Student: The target is dTTP/UTP pyrophosphatase from Pseudomonadota: MSSSKGALISNFLRSDGPRRESLREEAARLKPTSRRTGLRPRLVLASASPRRLTLLGQAGIEPDGLRPASIDETPKRGEMPRSLVSRLARAKAETARDQIANDKDLADAFVLAADTIVAVGRRILVKPRFVEEAAESLQLLSGRNHRVLTGICLITPDDRVRMKIVDTRVRFKRLSKEEIEAYIASREWRGKAGGYAIQGLAGCFVQKINGSYTNVVGLPLTEVVAMLLGDGYPIHFNWLKLGEADPSS

The starting nanobody, numbered sequentially like the target, is: EVQLVESGGGLVQPGRSLTLSCAASGFPFSEYLMTWYRQAPGKQRELVAFIVDKKTFYADSVKGRFTISRDNAKNSIYLQMNSLRPEDTALYYCAANPGDDGWRAEYVDYWGQGTQVTVSS

This is the structural model for those sequences.
Amino acid sequence: MSSSKGALISNFLRSDGPRRESLREEAARLKPTSRRTGLRPRLVLASASPRRLTLLGQAGIEPDGLRPASIDETPKRGEMPRSLVSRLARAKAETARDQIANDKDLADAFVLAADTIVAVGRRILVKPRFVEEAAESLQLLSGRNHRVLTGICLITPDDRVRMKIVDTRVRFKRLSKEEIEAYIASREWRGKAGGYAIQGLAGCFVQKINGSYTNVVGLPLTEVVAMLLGDGYPIHFNWLKLGEADPSS
Amino acid sequence: EVQLVESGGGLVQPGRSLTLSCAASGFPFSEYLMTWYRQAPGKQRELVAFIVDKKTFYADSVKGRFTISRDNAKNSIYLQMNSLRPEDTALYYCAANPGDDGWRAEYVDYWGQGTQVTVSS
């Protein structure tokens, strides 16, 4: 009789959730047939990045929609790295917010956007499209400290705008010509800020991180979770649901 | 070594349906943004739909009529095309990219050869 709360607390304290399909994924599949307007907050991610989706999933967050924005990402003349990521993250969020304004299911959603760049001092490295750009970036990063900056923009259902900039310092070992050529041949550099993916082969190049690993991957989870919680998006309730879905524990 | 093989195109009458398939191999399929594009004669290639994990996006011109889906066990994506119109006539391409910009054609890593869909009476 007295053990029902104890059993729930025991399930809550078990961190065993990443092996199974999330309750959010299951709820998303059922949404069109059983939903009521305003039953739970909706989240739109202004990105199509598989890495950002994976990172959010690690925190138990599943966006209800994706609205990647096609905006001009060119830095303005003399623009500092922090100004750039802030401006772009906000532009992406505002564009996505406009796109969902007339969507019956998503018009009242939170909108989350991010923009990530790699900088050496004031020099902003391009997101390489060509081998030559990737080689130049890796040569510049070799044996050097650099910064990974992410601007985060959250727009609430009542159109309040929240901004955060996360700055992480990364040190590369010196890279040989052979290492650079082999890395470029792998094609891992494509679609990545700074021309590398720390979670992949380029993990072999990183000597030190001062800051957030998830920021270097593409989305700083500590800050994103804090922003969402601070504006009323329920996250820890989802973690409790993951514990309840495991009947054999 | 990477292959994307589209199938299911053909000639159909307006108002009918088709299902396109794209079988993928040679890369970690479940981790990729998978996309359908189309290119009508004399037109620029345009995005039709994409899927990443279980999340989807549709161009306005096809929303409500087309459904993209993904089967990781078969390394395949599908495009269910309902209520077809003559303006849906195009060469349809399957594409794959792990990056955020992969829904944009110039950043696509892997392209299929395309499958022709022709809608006419």
């Amino acid at each position: 009789m007295s053990s029902s709360k104890g059993a729930l607390i025991s399930n809550f304290l078990r961190s065993d959730g990443p092996r199974r399909e999330s309750l959010r994924e299951e709820a998303a599949r059922l949404k069109p047939t059983s939903r009521r307007t305003g039953l739970r907050p909706r989240l739109v991610l202004a990105s199509a990045s598989p890495r950002r989706l994976t990172l959010l999933g690690q925190a138990g967050i599943e966006p209800d929609g994706l609205r990647p924005a096609s905006i001009d990402e060119t830095p303005k003349r003399g623009e500092m790295p922090r100004s750039l990521v802030s401006r772009l993250a906000r532009a992406k969020a505002e564009t996505a917010r406009d796109q969902i304004a007339n969507d019956k299911d998503l018009a009242d959603a939170f909108v989350l956007a991010a923009d990530t760049i790699v900088a050496v001092g004031r020099r902003i490295l391009v997101k390489p499209r060509f081998v030559e750009e990737a080689a130049e970036s890796l040569q510049l990063l070799s044996g050097r400290n650099h910064r990974v900056l992410t601007g985060i923009c959250l727009i609430t259902p009542d159109d309040r705008v929240r901004m955060k900039i996360v700055d992480t310092r990364v040190r590369f070992k010196r890279l040989s010509k052979e290492e650079i050529e082999a890395y470029i041949a792998s094609r891992e550099w494509r679609g990545k800020a700074g021309g590398y993916a720390i979670q992949g082969l380029a993990g072999c190049f990183v000597q030190k991180i001062n800051g957030s690993y998830t920021n270097v991957v593409g989305l700083p989870l500590t800050e994103v979770v804090a922003m969402l919680l601070g504006d009323g998006y329920p996250i820890h309730f989802n973690w409790l649901k993951l514990g309840e879905a495991d009947p054999s524990s | 070594e990477v292959q994307l093989v589209e199938s299911g195109g053909g000639l159909v009458q307006p108002g009918r349906s088709l299902t396109l398939s794209c079988a993928a191999s040679g890369f970690p399929f479940s981790e990729y943004l998978m996309t359908w594009y189309r290119q009508a004669p004399g037109k620029q290639r345009e995005l039709v739909a994409f899927i990443v994990d279980k999340k989807t996006f549709y161009a306005d011109s096809v929303k409500g009529r087309f459904t993209i889906s993904r089967d990781n066990a078969k390394n395949s994506i599908y495009l269910q095309m309902n209520s077809l119109r003559p303006e849906d006539t195009a060469l349809y391409y399957c594409a794959a990219n792990p990056g955020d910009d992969g829904w944009r054609a110039e950043y696509v890593d892997y392209w299929g050869q395309g499958t022709q869909v022709t809608v006419s009476s």

Tutor: All structures and outcomes here are predictions, not measurements.

Student: What does the binder change F57T do?

Tutor: F57 rests against target R67. The mutant scores above the start and is kept. Threonine hydrogen-bonds to the backbone of target L66, and binder V52 also meets L66, suggesting a closer fit.

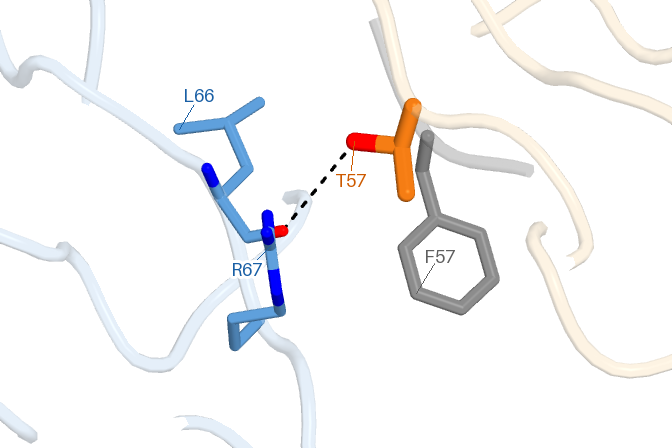
F57T near target L66 and R67, with the old side chain gray, the new orange and target residues blue. Here and below, any dashes link polar atoms that lie close in one sampled model; the text goes by what most predictions agree on, which may be fewer bonds.

Student: What about adding P98Y and W103N?

Tutor: P98 touches target R190, and W103 covers target P68, A69 and S70. Predicted binding is worse. Tyrosine meets target K192, while asparagine holds only P68. Lost coverage may matter, but neither change is isolated.

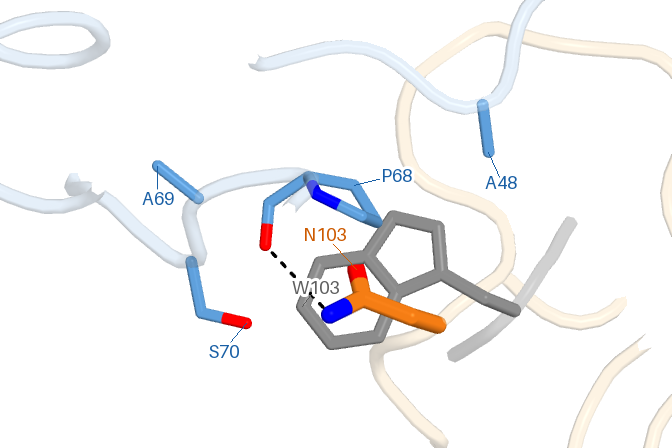
W103N beside target A48, P68, A69 and S70.

Student: And D53W with D100N?

Tutor: D53 grazes target L53; D100 hydrogen-bonds to target S47, A48 and S49 and pairs with R52 and K92. This is expected to reduce affinity. Tryptophan reaches target P50 and T54, but neutral asparagine, despite bonding to target S49 and R51, forfeits the salt bridges, a likely cost.

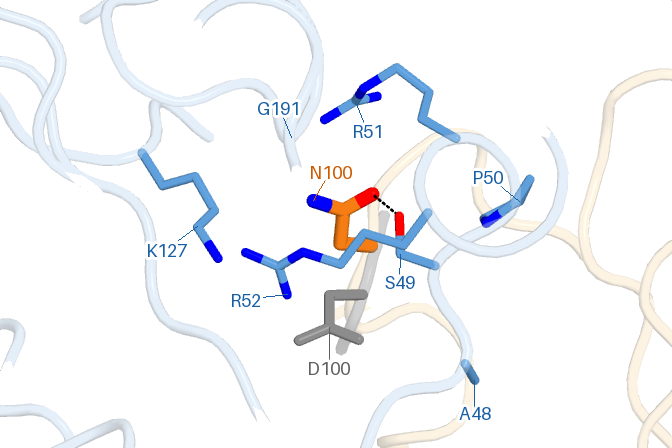
D100N near target S49, R51 and R52.

Student: How do W103N and R104N fare together?

Tutor: W103 spans target P68 to S70, and R104 brushes S70 and I71. The mutant scores level with the best design so far and is not kept. N103 touches only P68, but N104 hydrogen-bonds to S70 and binder D101 pairs with target R52, perhaps compensating.

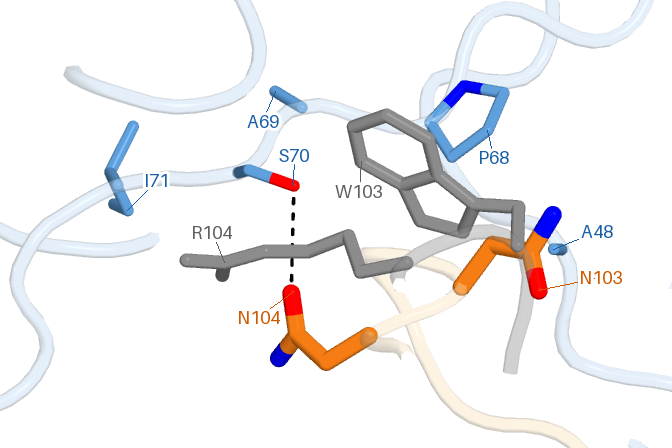
W103N and R104N along target P68 to I71.

Student: What of T57A with D101S?

Tutor: T57 bonds to target L66; D101 pairs with target K127, close to E73. Predicted binding is far worse. Alanine loses its contact, serine offers K127 only a hydrogen bond, and the binder shifts. Weakening two anchors together may explain it.

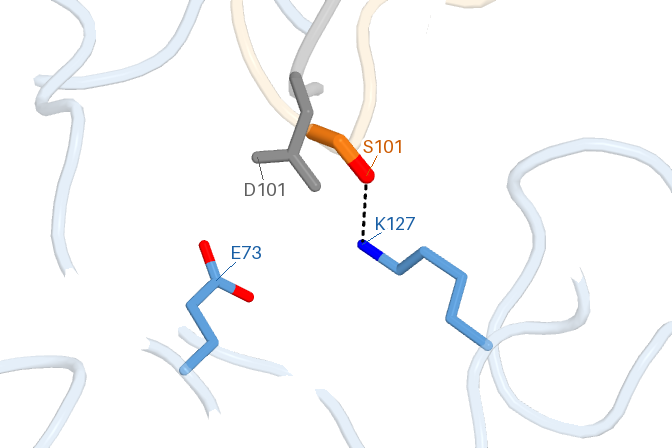
D101S beside target E73 and K127.

Student: And D100N with Y107D?

Tutor: D100 engages target S47 to S49, R52 and K92, while Y107 lies against target R129. The mutant scores below the best design so far. Neither new residue makes a firm contact, and binder D101 taking over S47 and R52 apparently cannot compensate.

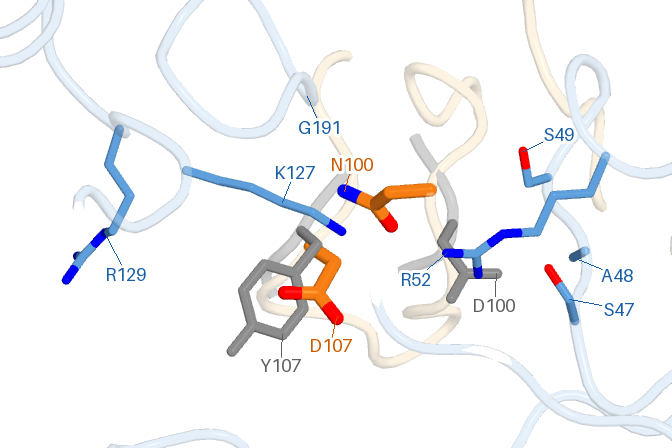
D100N and Y107D near target S47, R52 and R129.

Student: What happens with G26E and D101Y?

Tutor: G26 has no stable partner; D101 forms a salt bridge with target K127. The pair is expected to reduce affinity. E26 stays unengaged, and tyrosine lies against target K127 and G191, bonding to the K127 backbone. The missing charge is the likelier cause.

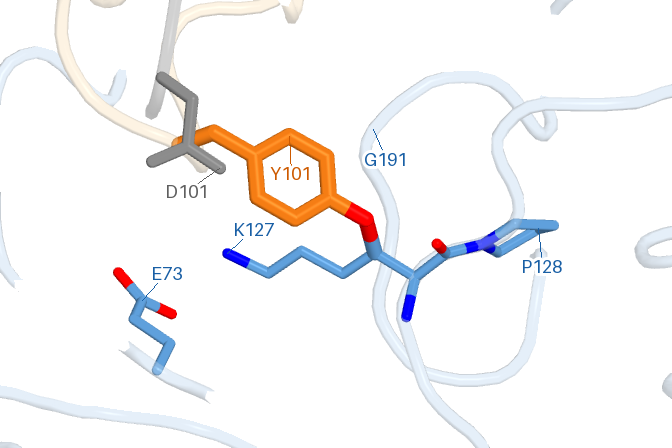
D101Y near target E73, K127 and G191.

Student: And D101Q alone?

Tutor: D101 sits near both positive K127 and negative E73 on the target. This mutant is predicted to bind worse. Glutamine touches both without a salt bridge, suggesting that attraction to K127 outweighs repulsion from E73.

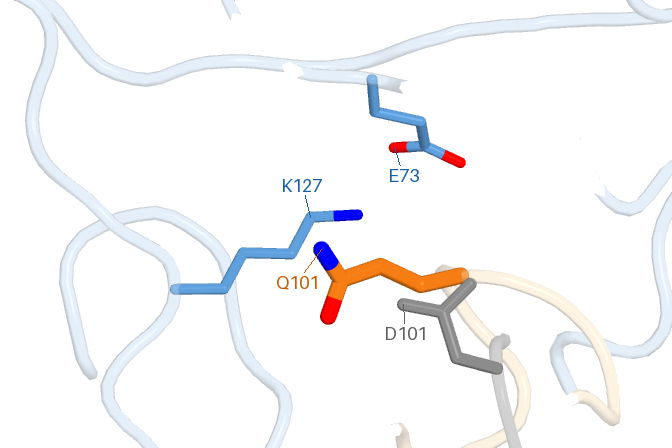
D101Q beside target E73 and K127.

Student: What about F50Y with G99L?

Tutor: F50 nestles against target A48, L66 and P68; G99 skims target A48, P50 and G191. The mutant scores far below the best design so far. It cannot be placed reliably on the target, so contacts offer no explanation, and crowding is only a guess.

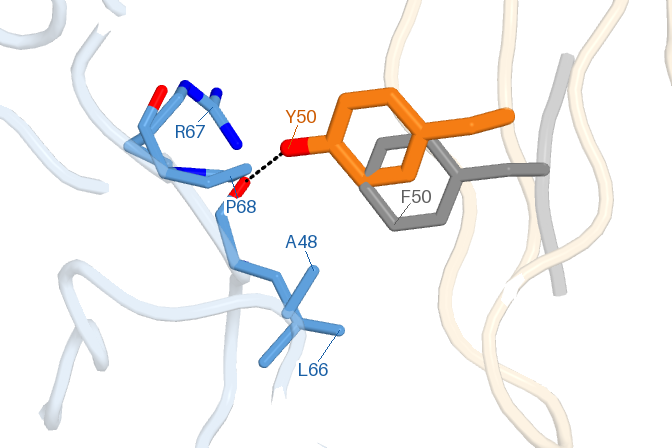
F50Y with target A48, L66, R67 and P68.

Student: How about D53Q with K55Y?

Tutor: D53 grazes target L53. K55 touches target L53 and L66, pairs with E62 and bonds to the P63 backbone. The changes are expected to enhance affinity, and both carry forward. Glutamine hydrogen-bonds to target P50 and T54. Tyrosine keeps the P63 bond and covers L53, P63 and L66, while binder K54 takes over E62. A ring plausibly suits this nonpolar patch, though either change could contribute.

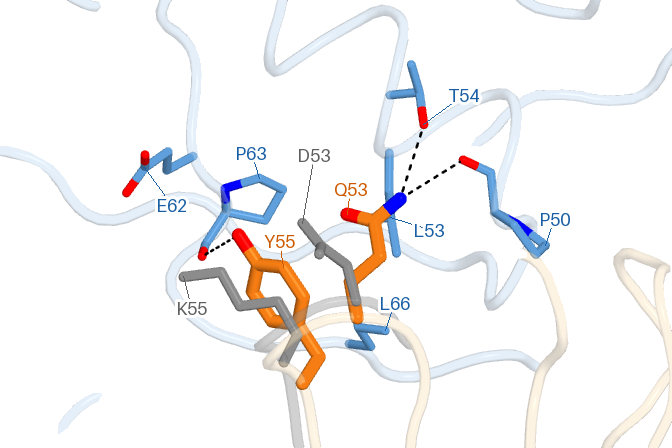
K55Y and D53Q near target L53, T54, E62, P63 and L66.

Student: What do D100F and V108Y do on that background?

Tutor: D100 bonds to target S47 through S49 and pairs with R52; V108 has no lasting contact. Predicted binding is worse. Phenylalanine lies against target R129, R190 and G191, the binder shifts, and Y108 remains unengaged. Losing the acid's polar network probably hurts.

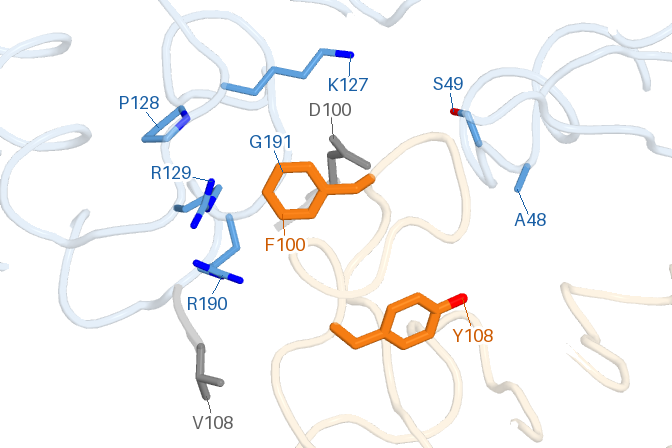
D100F and V108Y with target S49, R129, R190 and G191.

Student: And N97S with P98D?

Tutor: N97 lacks a steady partner, and P98 leans on target R190. This scores above the best design so far and replaces it. S97 is also unengaged, but D98 forms a salt bridge with target K192, and its backbone bonds to target R51. Binder D100 gains a backbone bond to target G191. Another acid seems to suit this basic region, although S97 could help indirectly.

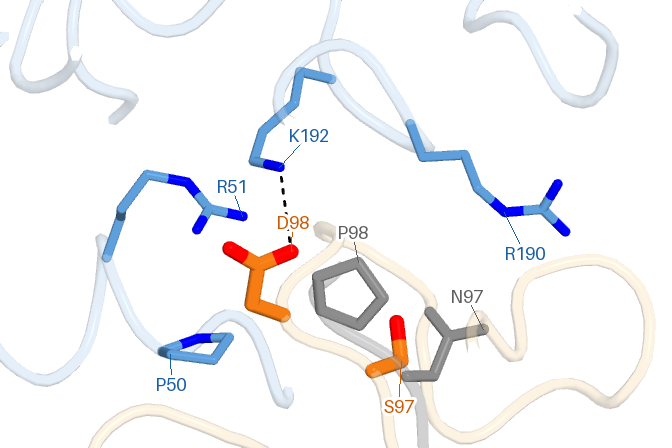
P98D and N97S near target R51, R190 and K192.

Student: What about G99D with R104Y?

Tutor: G99 lightly touches target P50, R51, R190 and G191; R104 brushes target S70, I71 and E73. The pair is expected to reduce affinity. D99 pairs with target K127 and Y104 bonds to I71, but hydrogen bonds from binder D100 to target G191 and binder Y110 to target R187 disappear, possibly outweighing those gains.

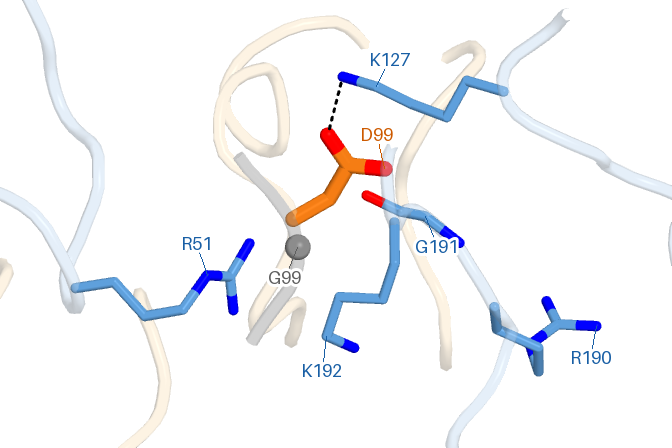
G99D near target K127, R190 and G191.

Student: And W103Y with Y107D?

Tutor: W103 covers target A48 and P68 to S70; Y107 rests on target K127 and R129. Predicted affinity is about unchanged, and neither is kept. Y103 retains A48 and P68, while D107 forms a salt bridge with R129, perhaps offsetting lost packing.

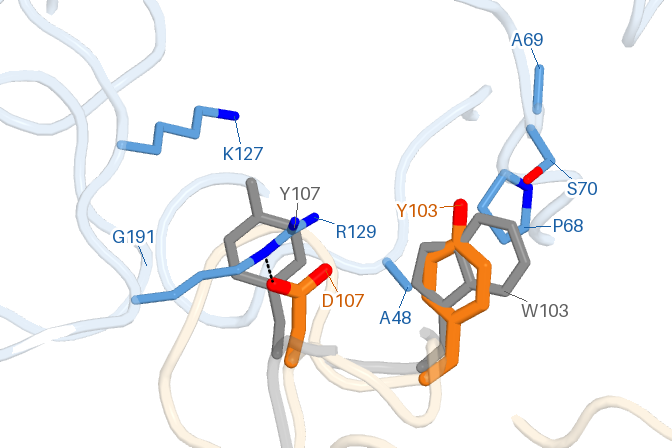
W103Y and Y107D near target A48, P68 and R129.

Student: How does E31D with G99N do?

Tutor: Both original residues skim target P50, and G99 also R51, R190 and G191. The mutant scores about the same and is set aside. D31 remains peripheral. N99 meets target G191 and K192 as binder D100 loses its G191 bond, possibly an even trade.

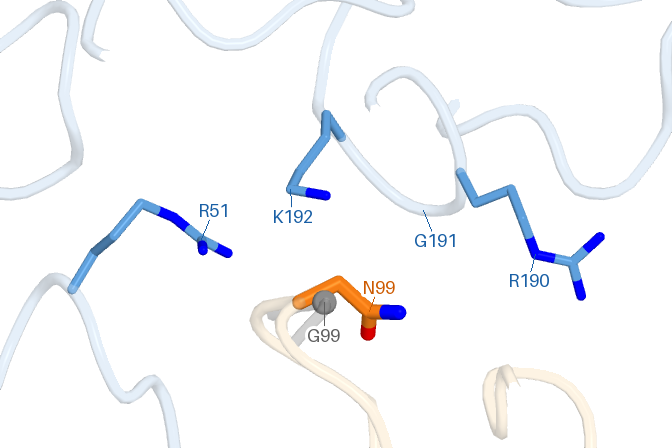
G99N beside target G191 and K192.

Student: And R104Q with E106K?

Tutor: R104 has glancing contact with target S70, I71 and E73, and E106 lies against target R129. Predicted binding is similar, so the best design so far stands. Q104 grazes S70; K106 still touches R129 and bonds to it through its backbone. Neither original charge appears essential.

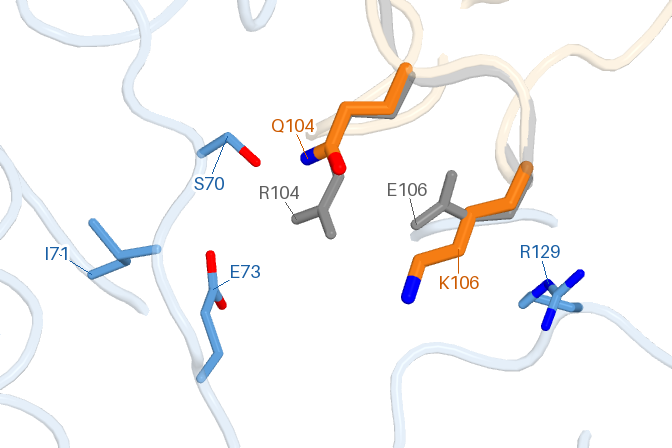
E106K and R104Q near target S70 and R129.

Student: Which design is best overall?

Tutor: The one carrying D53Q, K55Y, F57T, N97S and P98D, predicted to bind far better than the start: EVQLVESGGGLVQPGRSLTLSCAASGFPFSEYLMTWYRQAPGKQRELVAFIVQKYTTYADSVKGRFTISRDNAKNSIYLQMNSLRPEDTALYYCAASDGDDGWRAEYVDYWGQGTQVTVSS

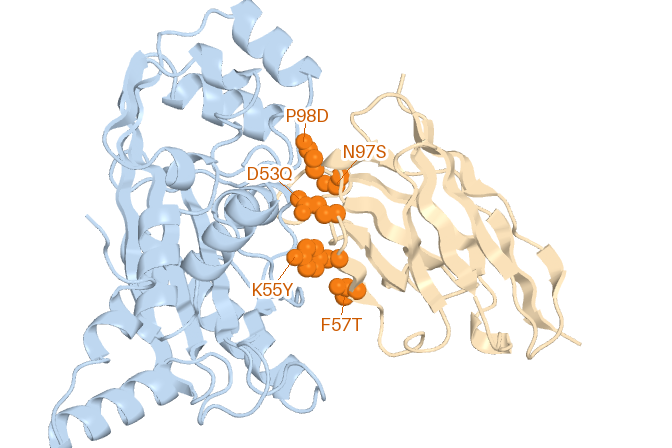
The final complex, target pale blue and binder pale orange, with side chains that differ from the start as orange spheres.

Student: So what does this target want from a binder?

Tutor: The predictions favor aspartates at CDR3 positions 98, 100 and 101, facing target R51, K127 and K192. In CDR2, they favor nonpolar surfaces from F50, V52 and Y55 against target A48, L53, P63, L66 and P68, with Q53 bonding to target T54, K54 pairing with target E62, and threonine over phenylalanine at 57. Binder W103 and Y107 add packing but can be replaced in some combinations, while D109 and Y110 engage target R190 and R187.

The predictions argue against removing the charge at binder 100 or 101, since every mutant doing so scores lower, and against combining F50Y with G99L. Extra acid is no guarantee either: no mutant replacing binder G99, even with aspartate, scores higher.